# Reshaping a nanobody against a DinB family protein

The target is a DinB family protein from Weeksellaceae, possibly a single domain of it.

Target sequence: MNYQILRTIIDTELKRFEIISEDEWVYKASPEKWSRKEILGHLCDSAFTNIRRFVVTQYKENENIVYDQDEWVKAQNYQNIPAAEVINLWKDCSHCRKYAR

Starting nanobody: QVQLQESGGGVVGPGGSLRLACAFSGRTISDFLMAWFRQTPGEERDFVAAISRSGDRTSYGDFVEGRFTITRDNAKNTVNLQMNFLKPEDTADYYCAAIDLRDGFFDVDYWGQGTQVTVSS

Backbone model:
Amino acid sequence: MNYQILRTIIDTELKRFEIISEDEWVYKASPEKWSRKEILGHLCDSAFTNIRRFVVTQYKENENIVYDQDEWVKAQNYQNIPAAEVINLWKDCSHCRKYAR
Amino acid sequence: QVQLQESGGGVVGPGGSLRLACAFSGRTISDFLMAWFRQTPGEERDFVAAISRSGDRTSYGDFVEGRFTITRDNAKNTVNLQMNFLKPEDTADYYCAAIDLRDGFFDVDYWGQGTQVTVSS
């Protein structure tokens, strides 16, 4: 039941994403701000980190897992990855989160 | 400053048609991805349709099943939703929405006030 609701929400967001052009995905309001593509990539980075937190807390107590979000977005280089690929990564990361407790 | 005003809602029998219009003011509509959403009382807003800035790409919610067509006229600052073969489950408040692709993230930046569509016998 919750999986079907989550899948519907993800599919709805995908329909809005697919009509955004590549130049709109990469646009930066200023050099220090993330583009839409970098923001979507950051959501992927956050999902990876949350999966790690979920897994580690099952066998370690009081583990504080943190990461440098700016350095991760920079290292991942989302700005130079086709938007369709970042969108697919986001979709898959979002589906994986439904299995984490 | 930006304002959206919907019109064209009303009461129609099953199988009927309505054409919704959204008048956009305050800025040029060509900077925006435009969309329609609908809402029944007690539920969250459902995605109906979206159209790219130039109008060359469109997307529809699965429940639309080819019955609705979104169009835009950037010179007139308008967006329209042609609704055909209406069903009772299409009864809802319909909202025009604008997303600023230069400054906004994925959230709707501006909402209209809504226009009621009622499909009943």

The site spans helical target residues, including Lys15, Arg16, Ile19, Glu24 and Arg36, and loop residues such as Ile20, Tyr27 and Ser35. Every structure and outcome here is computed, and none is measured.

Numbering is sequential along each chain, not by an antibody scheme. Residues belong to the binder unless marked as the target's. Each design modifies the running best and is compared with it.

## 1. L33F

Leu33 in CDR1 rests against target Ile19. How does an aromatic ring fare here?

Prediction: The design ranks far worse, with no reliable binding pose. Phenylalanine may be too bulky for this spot.

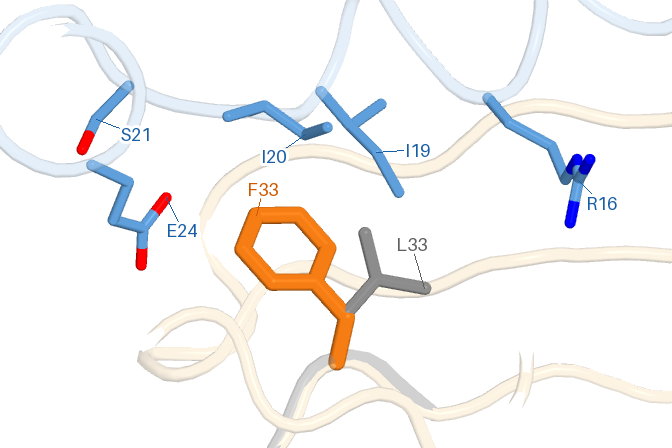
L33F overlaid on the earlier pose near target Ile19, with the old side chain gray, the new orange and target residues blue. The close-ups each come from a single predicted structure, whose polar contacts are dashed; the text counts only contacts that most of the models share.

## 2. S59N

Ser59 in CDR2 packs against target Lys15 and hydrogen-bonds to its backbone. What does asparagine do?

Prediction: Predicted affinity rises, making this the running best. Asn59 keeps those contacts and adds a hydrogen bond to target Glu18, probably because its amide reaches farther than a hydroxyl.

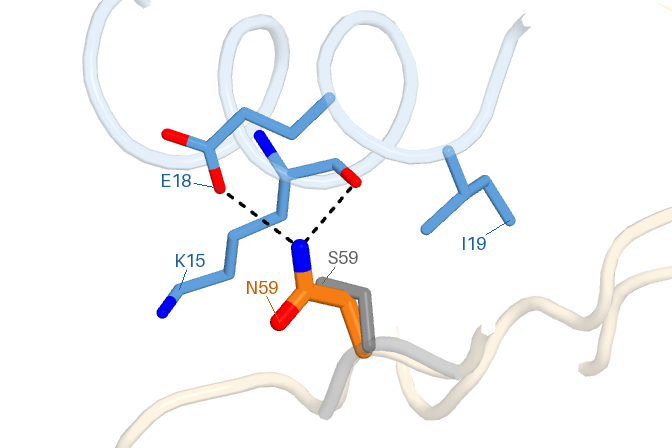
S59N beside target Lys15 and Glu18.

## 3. L33I/R57L/N59S

Leu33 touches target Ile19 and Ile20, Arg57 lies against target Ile19, and Asn59 bonds to target Lys15 and Glu18. What follows when all three change?

Prediction: The set is predicted to be severely damaging, and no dependable pose emerges. Serine undoes the previous gain, but each swap's share is unknown.

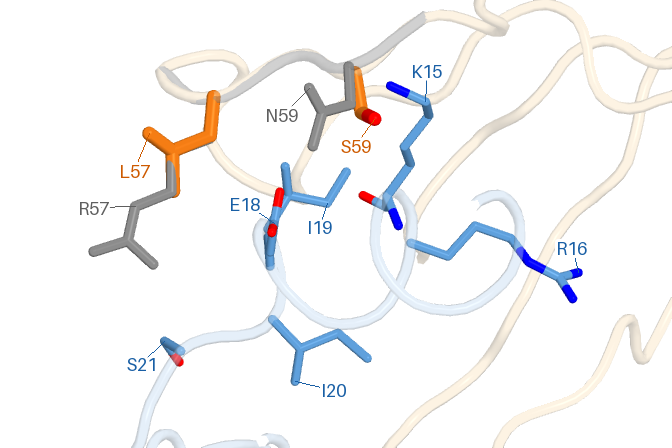
N59S and R57L overlaid on the earlier pose near target Lys15, Glu18 and Ile19.

## 4. L101Y

Leu101 in CDR3 packs against target Ile20 and Glu24. How does tyrosine compare?

Prediction: It is inferior by the score. Tyr101 still meets target Glu24 and its backbone bonds to target Arg36, but it loses target Ile20. Leucine's compact, nonpolar shape may fit better.

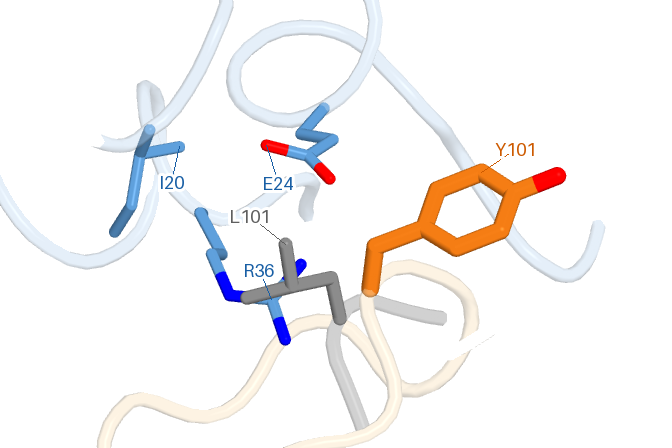
L101Y among target Ile20, Glu24 and Arg36.

## 5. I99M/G104A/V108Y

In CDR3, Ile99 has no lasting contact, Gly104 grazes target Arg36 and Ile39, and Val108 grazes target Arg16. What comes of these replacements?

Prediction: The combination is predicted to be beneficial and is carried forward. Met99 reaches target Arg16 and Ile20, Ala104 meets target Ser35 and Arg36, and Tyr108 lies against target Arg16. The added packing plausibly outweighs Leu101 losing target Ile20, though no swap can be credited alone.

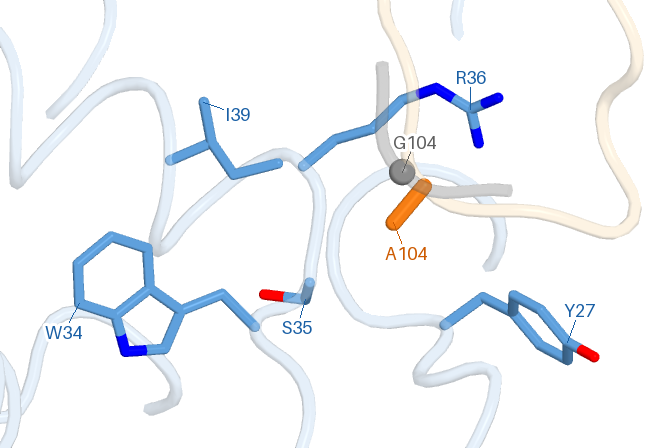
G104A near target Ser35, Arg36 and Ile39.

## 6. I51R/T58L/L101D/F106Q

Ile51 and Thr58 skim target Ile19, while Leu101 touches target Glu24. Phe106 packs against target Phe17, Trp25, Arg36 and Ile39, its backbone bonding to target Arg16. How does this largely polar set fare?

Prediction: It ranks far worse, and the pose is uncertain. Asp101 may repel target Glu24, and Gln106 may suit its mostly hydrophobic surroundings poorly.

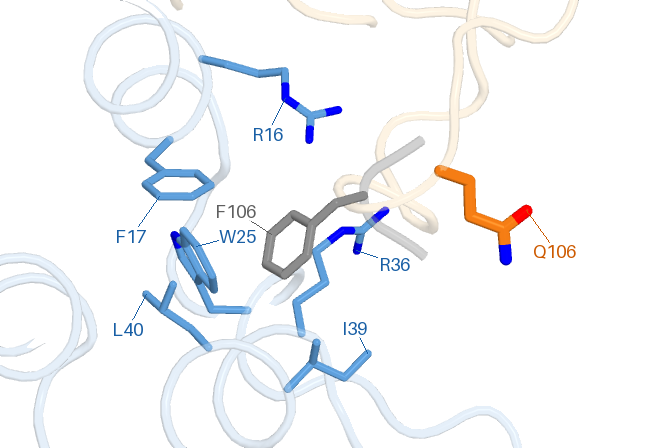
F106Q near target Phe17, Trp25 and Ile39.

## 7. F106I

Phe106 reaches target Phe17, Trp25, Arg36 and Ile39. What happens with a smaller, branched hydrophobe?

Prediction: The swap is predicted to be advantageous and joins the running best. Ile106 gives up the aromatic partners but keeps target Arg36, Ile39 and the backbone bond to target Arg16. Arg53 now packs against target Glu24, and Met99 against target Arg36, so isoleucine may let the loops settle more closely.

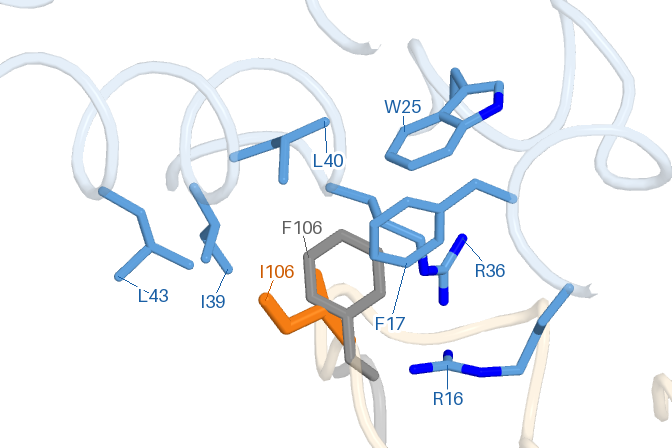
F106I among target Phe17, Trp25, Arg36 and Ile39.

## 8. L101K

Leu101 sits against the acidic target Glu24. What does a positive charge bring?

Prediction: Predicted affinity falls. Lys101 packs against target Glu24 without a salt bridge, and its backbone bonds to target Arg36. Arg102 gains target Tyr27, but Leu33 and Met99 lose target Arg16. As with tyrosine, a longer, more polar side chain seems to fit less well.

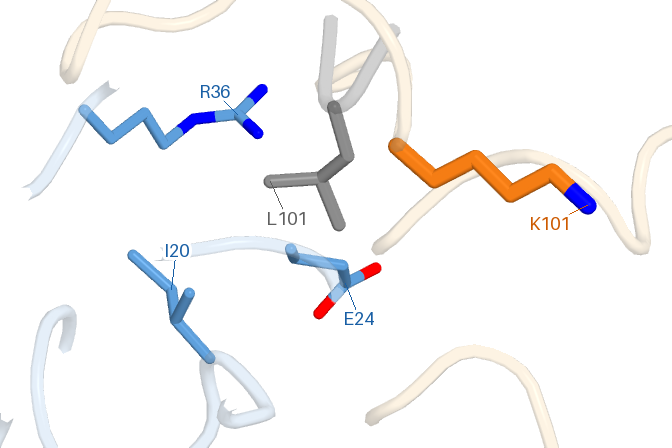
L101K beside target Ile20, Glu24 and Arg36.

## 9. R102H/A104M/I106V

Arg102 brushes target Tyr27, Ala104 touches target Ser35, and Ile106 packs against target Arg36 and Ile39. What does resizing all three do?

Prediction: The design is far inferior by the score. His102 packs against target Tyr27 and Met104 shifts to target Ile39, while Val106 retains only its backbone bond to target Arg16. Valine may be too short, or methionine too large.

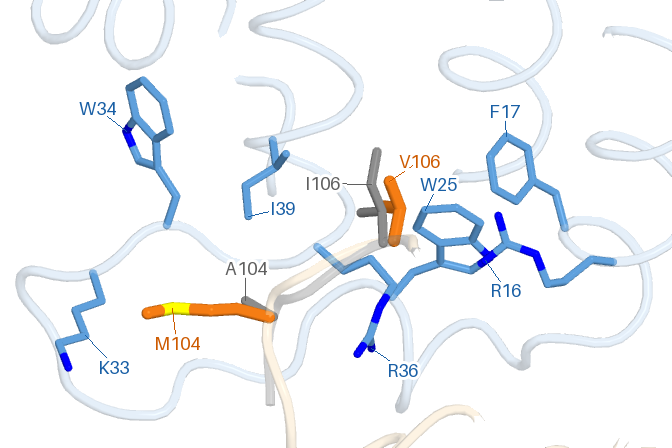
I106V and A104M near target Arg16, Arg36 and Ile39.

## 10. R102T

Arg102 makes only glancing contact with target Tyr27. How does threonine compare?

Prediction: The swap is predicted to be neutral and is not kept. Thr102 is just as peripheral, suggesting that arginine contributes little. New packing of Phe37 against target Thr12 and Leu101 against target Ile20 brings no clear gain.

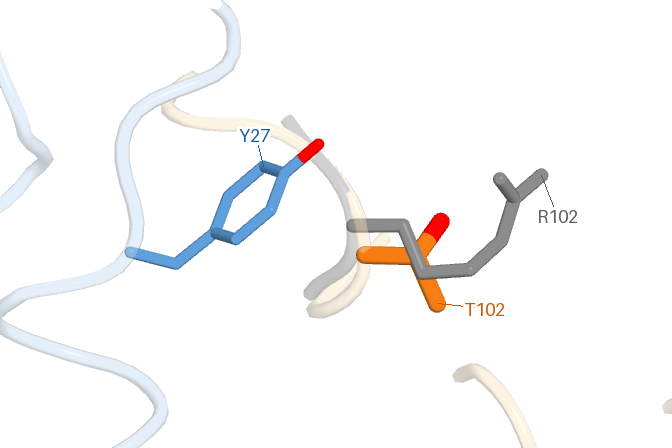
R102T beside target Tyr27.

## 11. D103S

Asp103 hydrogen-bonds to target Arg36 through its own backbone. What if its charge goes?

Prediction: Serine is predicted to be tolerated, ranking about level, and the running best stands. The bond survives, probably because it needs no particular side chain.

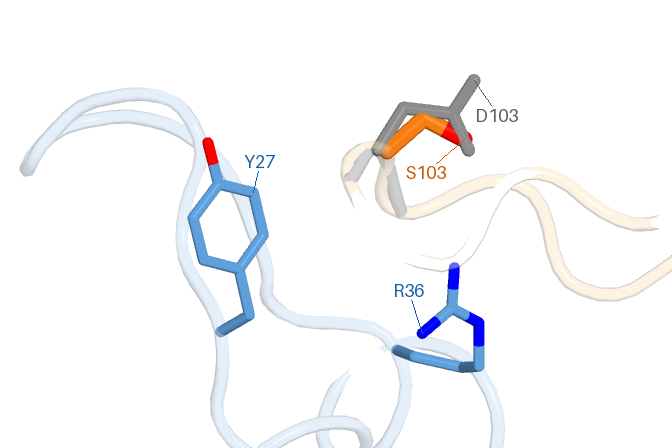
D103S near target Tyr27 and Arg36.

## 12. S52H/R102M/D103T/F105H

Ser52 in CDR2 skims target Ile19, and Arg102 skims target Tyr27. The backbones of Asp103 and Phe105 bond to target Arg36. What do these swaps do together?

Prediction: The design is superior by the score and becomes the running best. His52 packs against target Ile19 and Glu24 and hydrogen-bonds to the latter, while the other three keep their predecessors' contacts. Phe37 gains target Thr12, Leu33 loses target Ile20, and Arg53 loses its packing against target Glu24. His52 is the likeliest contributor, though it is not tested alone.

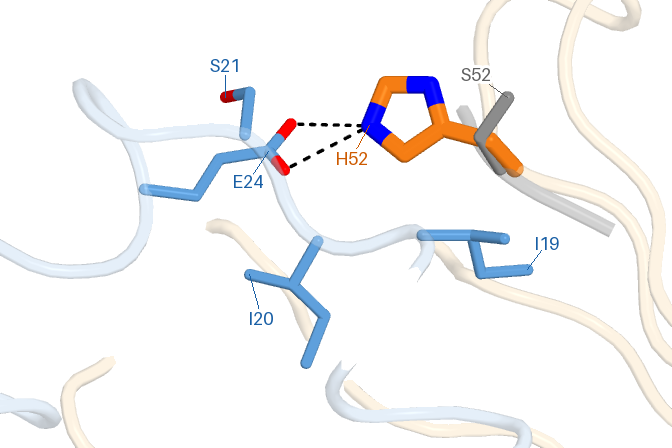
S52H near target Ile19 and Glu24.

## 13. R57Q/L101D/T103D/I106Y

Arg57 packs against target Ile19 and bonds to its backbone, and Leu101 touches target Ile20 and Glu24. Thr103's backbone bonds to target Arg36, while Ile106 packs against target Arg36 and Ile39. How does this set rank?

Prediction: Far worse, with no trustworthy pose. Asp101 again puts an acid near target Glu24, and Tyr106 may crowd its site, but the causes cannot be separated.

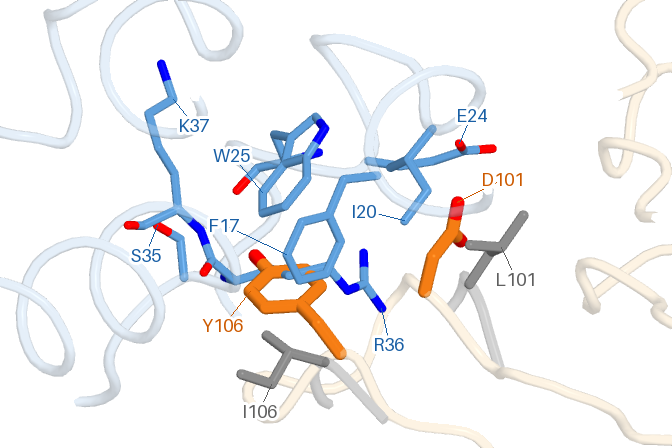
I106Y and L101D overlaid on the earlier pose near target Phe17, Glu24 and Arg36.

## 14. H52S/A104G/Y108F

His52 engages target Ile19 and Glu24, Ala104 touches target Ser35, and Tyr108 lies against target Arg16. What does trimming each do?

Prediction: The change is predicted to be deleterious. Ser52 loses target Glu24, and Gly104 only brushes its surroundings. Phe108 keeps target Arg16, but Leu33 and Met99 lose it. A looser fit probably explains the decline.

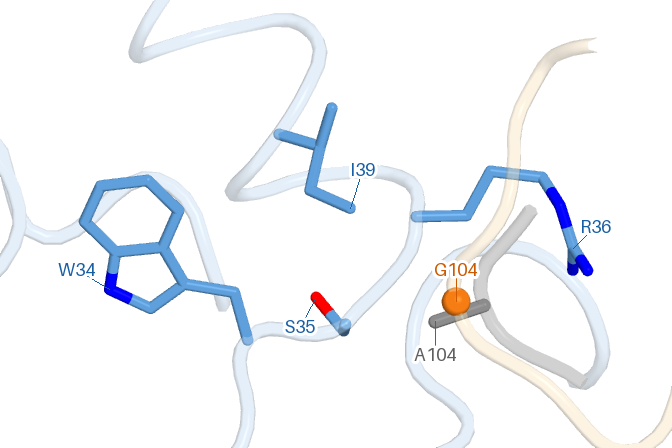
A104G near target Trp34, Ser35 and Arg36.

## 15. I51L/R53Y/L101V/Y108D

Ile51 grazes target Ile19 and Arg53 grazes target Glu24. Leu101 packs against target Ile20 and Glu24, and Tyr108 against target Arg16. What results from replacing them?

Prediction: Predicted affinity falls sharply, and the nanobody adopts a different pose. Tyr53 lands on target Ile39 and Leu43, while the other new residues make little or no contact. Lost packing at 101 and 108 may unseat CDR3.

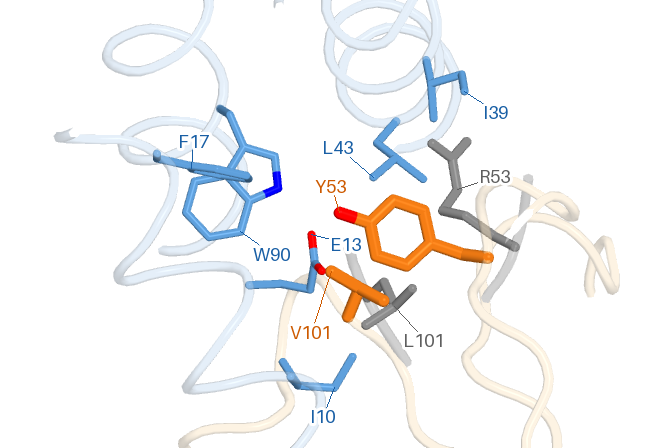
R53Y and L101V near target Ile39 and Leu43, with the earlier binder overlaid on this design's pose.

## 16. H52S/R57K/N59S/I106F

His52, Arg57 and Asn59 hydrogen-bond to target Glu24, the target Ile19 backbone and target Glu18, respectively. Ile106 packs against target Arg36 and Ile39. How do these substitutions fare?

Prediction: The design ranks worse. Those CDR2 bonds disappear, although Phe106 regains target Phe17 and Trp25. The loss fits the earlier single swaps favoring Asn59 and Ile106.

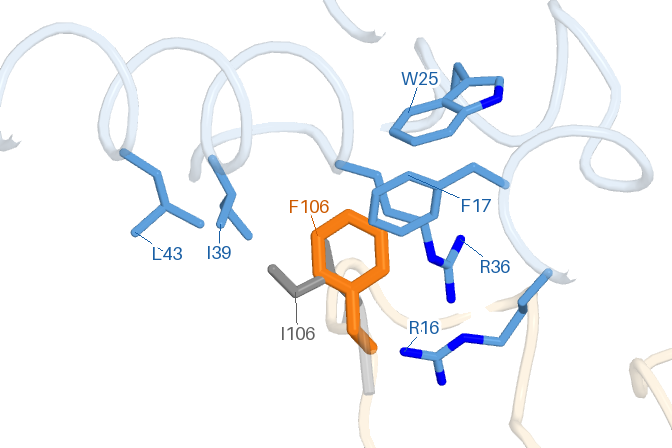
I106F among target Phe17, Trp25, Arg36 and Ile39.

## The resulting nanobody

Design 12 is the overall best, carrying S52H/S59N/I99M/R102M/D103T/G104A/F105H/I106I's isoleucine aside, see below.

Its full set of swaps from the start is S52H/S59N/I99M/R102M/D103T/G104A/F105H/F106I/V108Y. It ranks far better than the starting nanobody, with a confidently predicted interface.

Final sequence: QVQLQESGGGVVGPGGSLRLACAFSGRTISDFLMAWFRQTPGEERDFVAAIHRSGDRTNYGDFVEGRFTITRDNAKNTVNLQMNFLKPEDTADYYCAAMDLMTAHIDYDYWGQGTQVTVSS

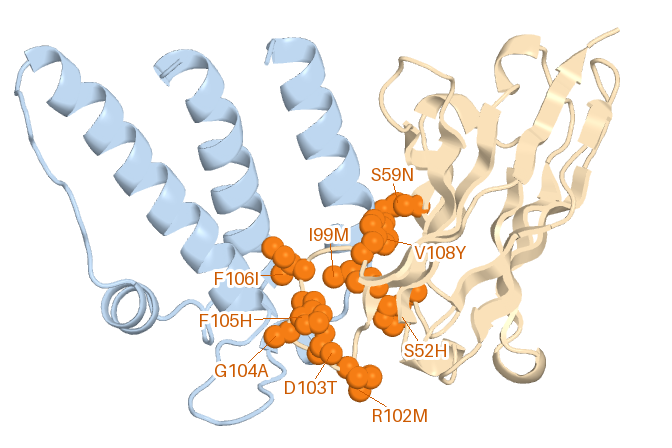
The final complex, with the target pale blue, the binder pale orange and side chains that differ from the start as orange spheres.

## What this target wants

In CDR2, the predictions favor hydrogen-bonding side chains long enough to reach their partners: Asn59 for target Glu18 and, less certainly, His52 for target Glu24 and Arg57 for the target Ile19 backbone. Framework residues Phe37, Phe47 and Tyr60 hold the patch around target Thr12 and Lys15.

CDR3 grips target Arg36 through backbone bonds at 100, 103 and 105, and target Arg16 through Ile106's backbone and an Asp107 salt bridge. The predictions favor mid-sized aliphatic residues at 33, 101 and 106, and support Met99, Ala104 and Tyr108 as a group. Positions 102 and 103 appear permissive.

They argue against phenylalanine at 33 or 106 and tyrosine or lysine at 101. Aspartate at 101 and valine or polar residues at 106 are also suspect, though seen only in combinations.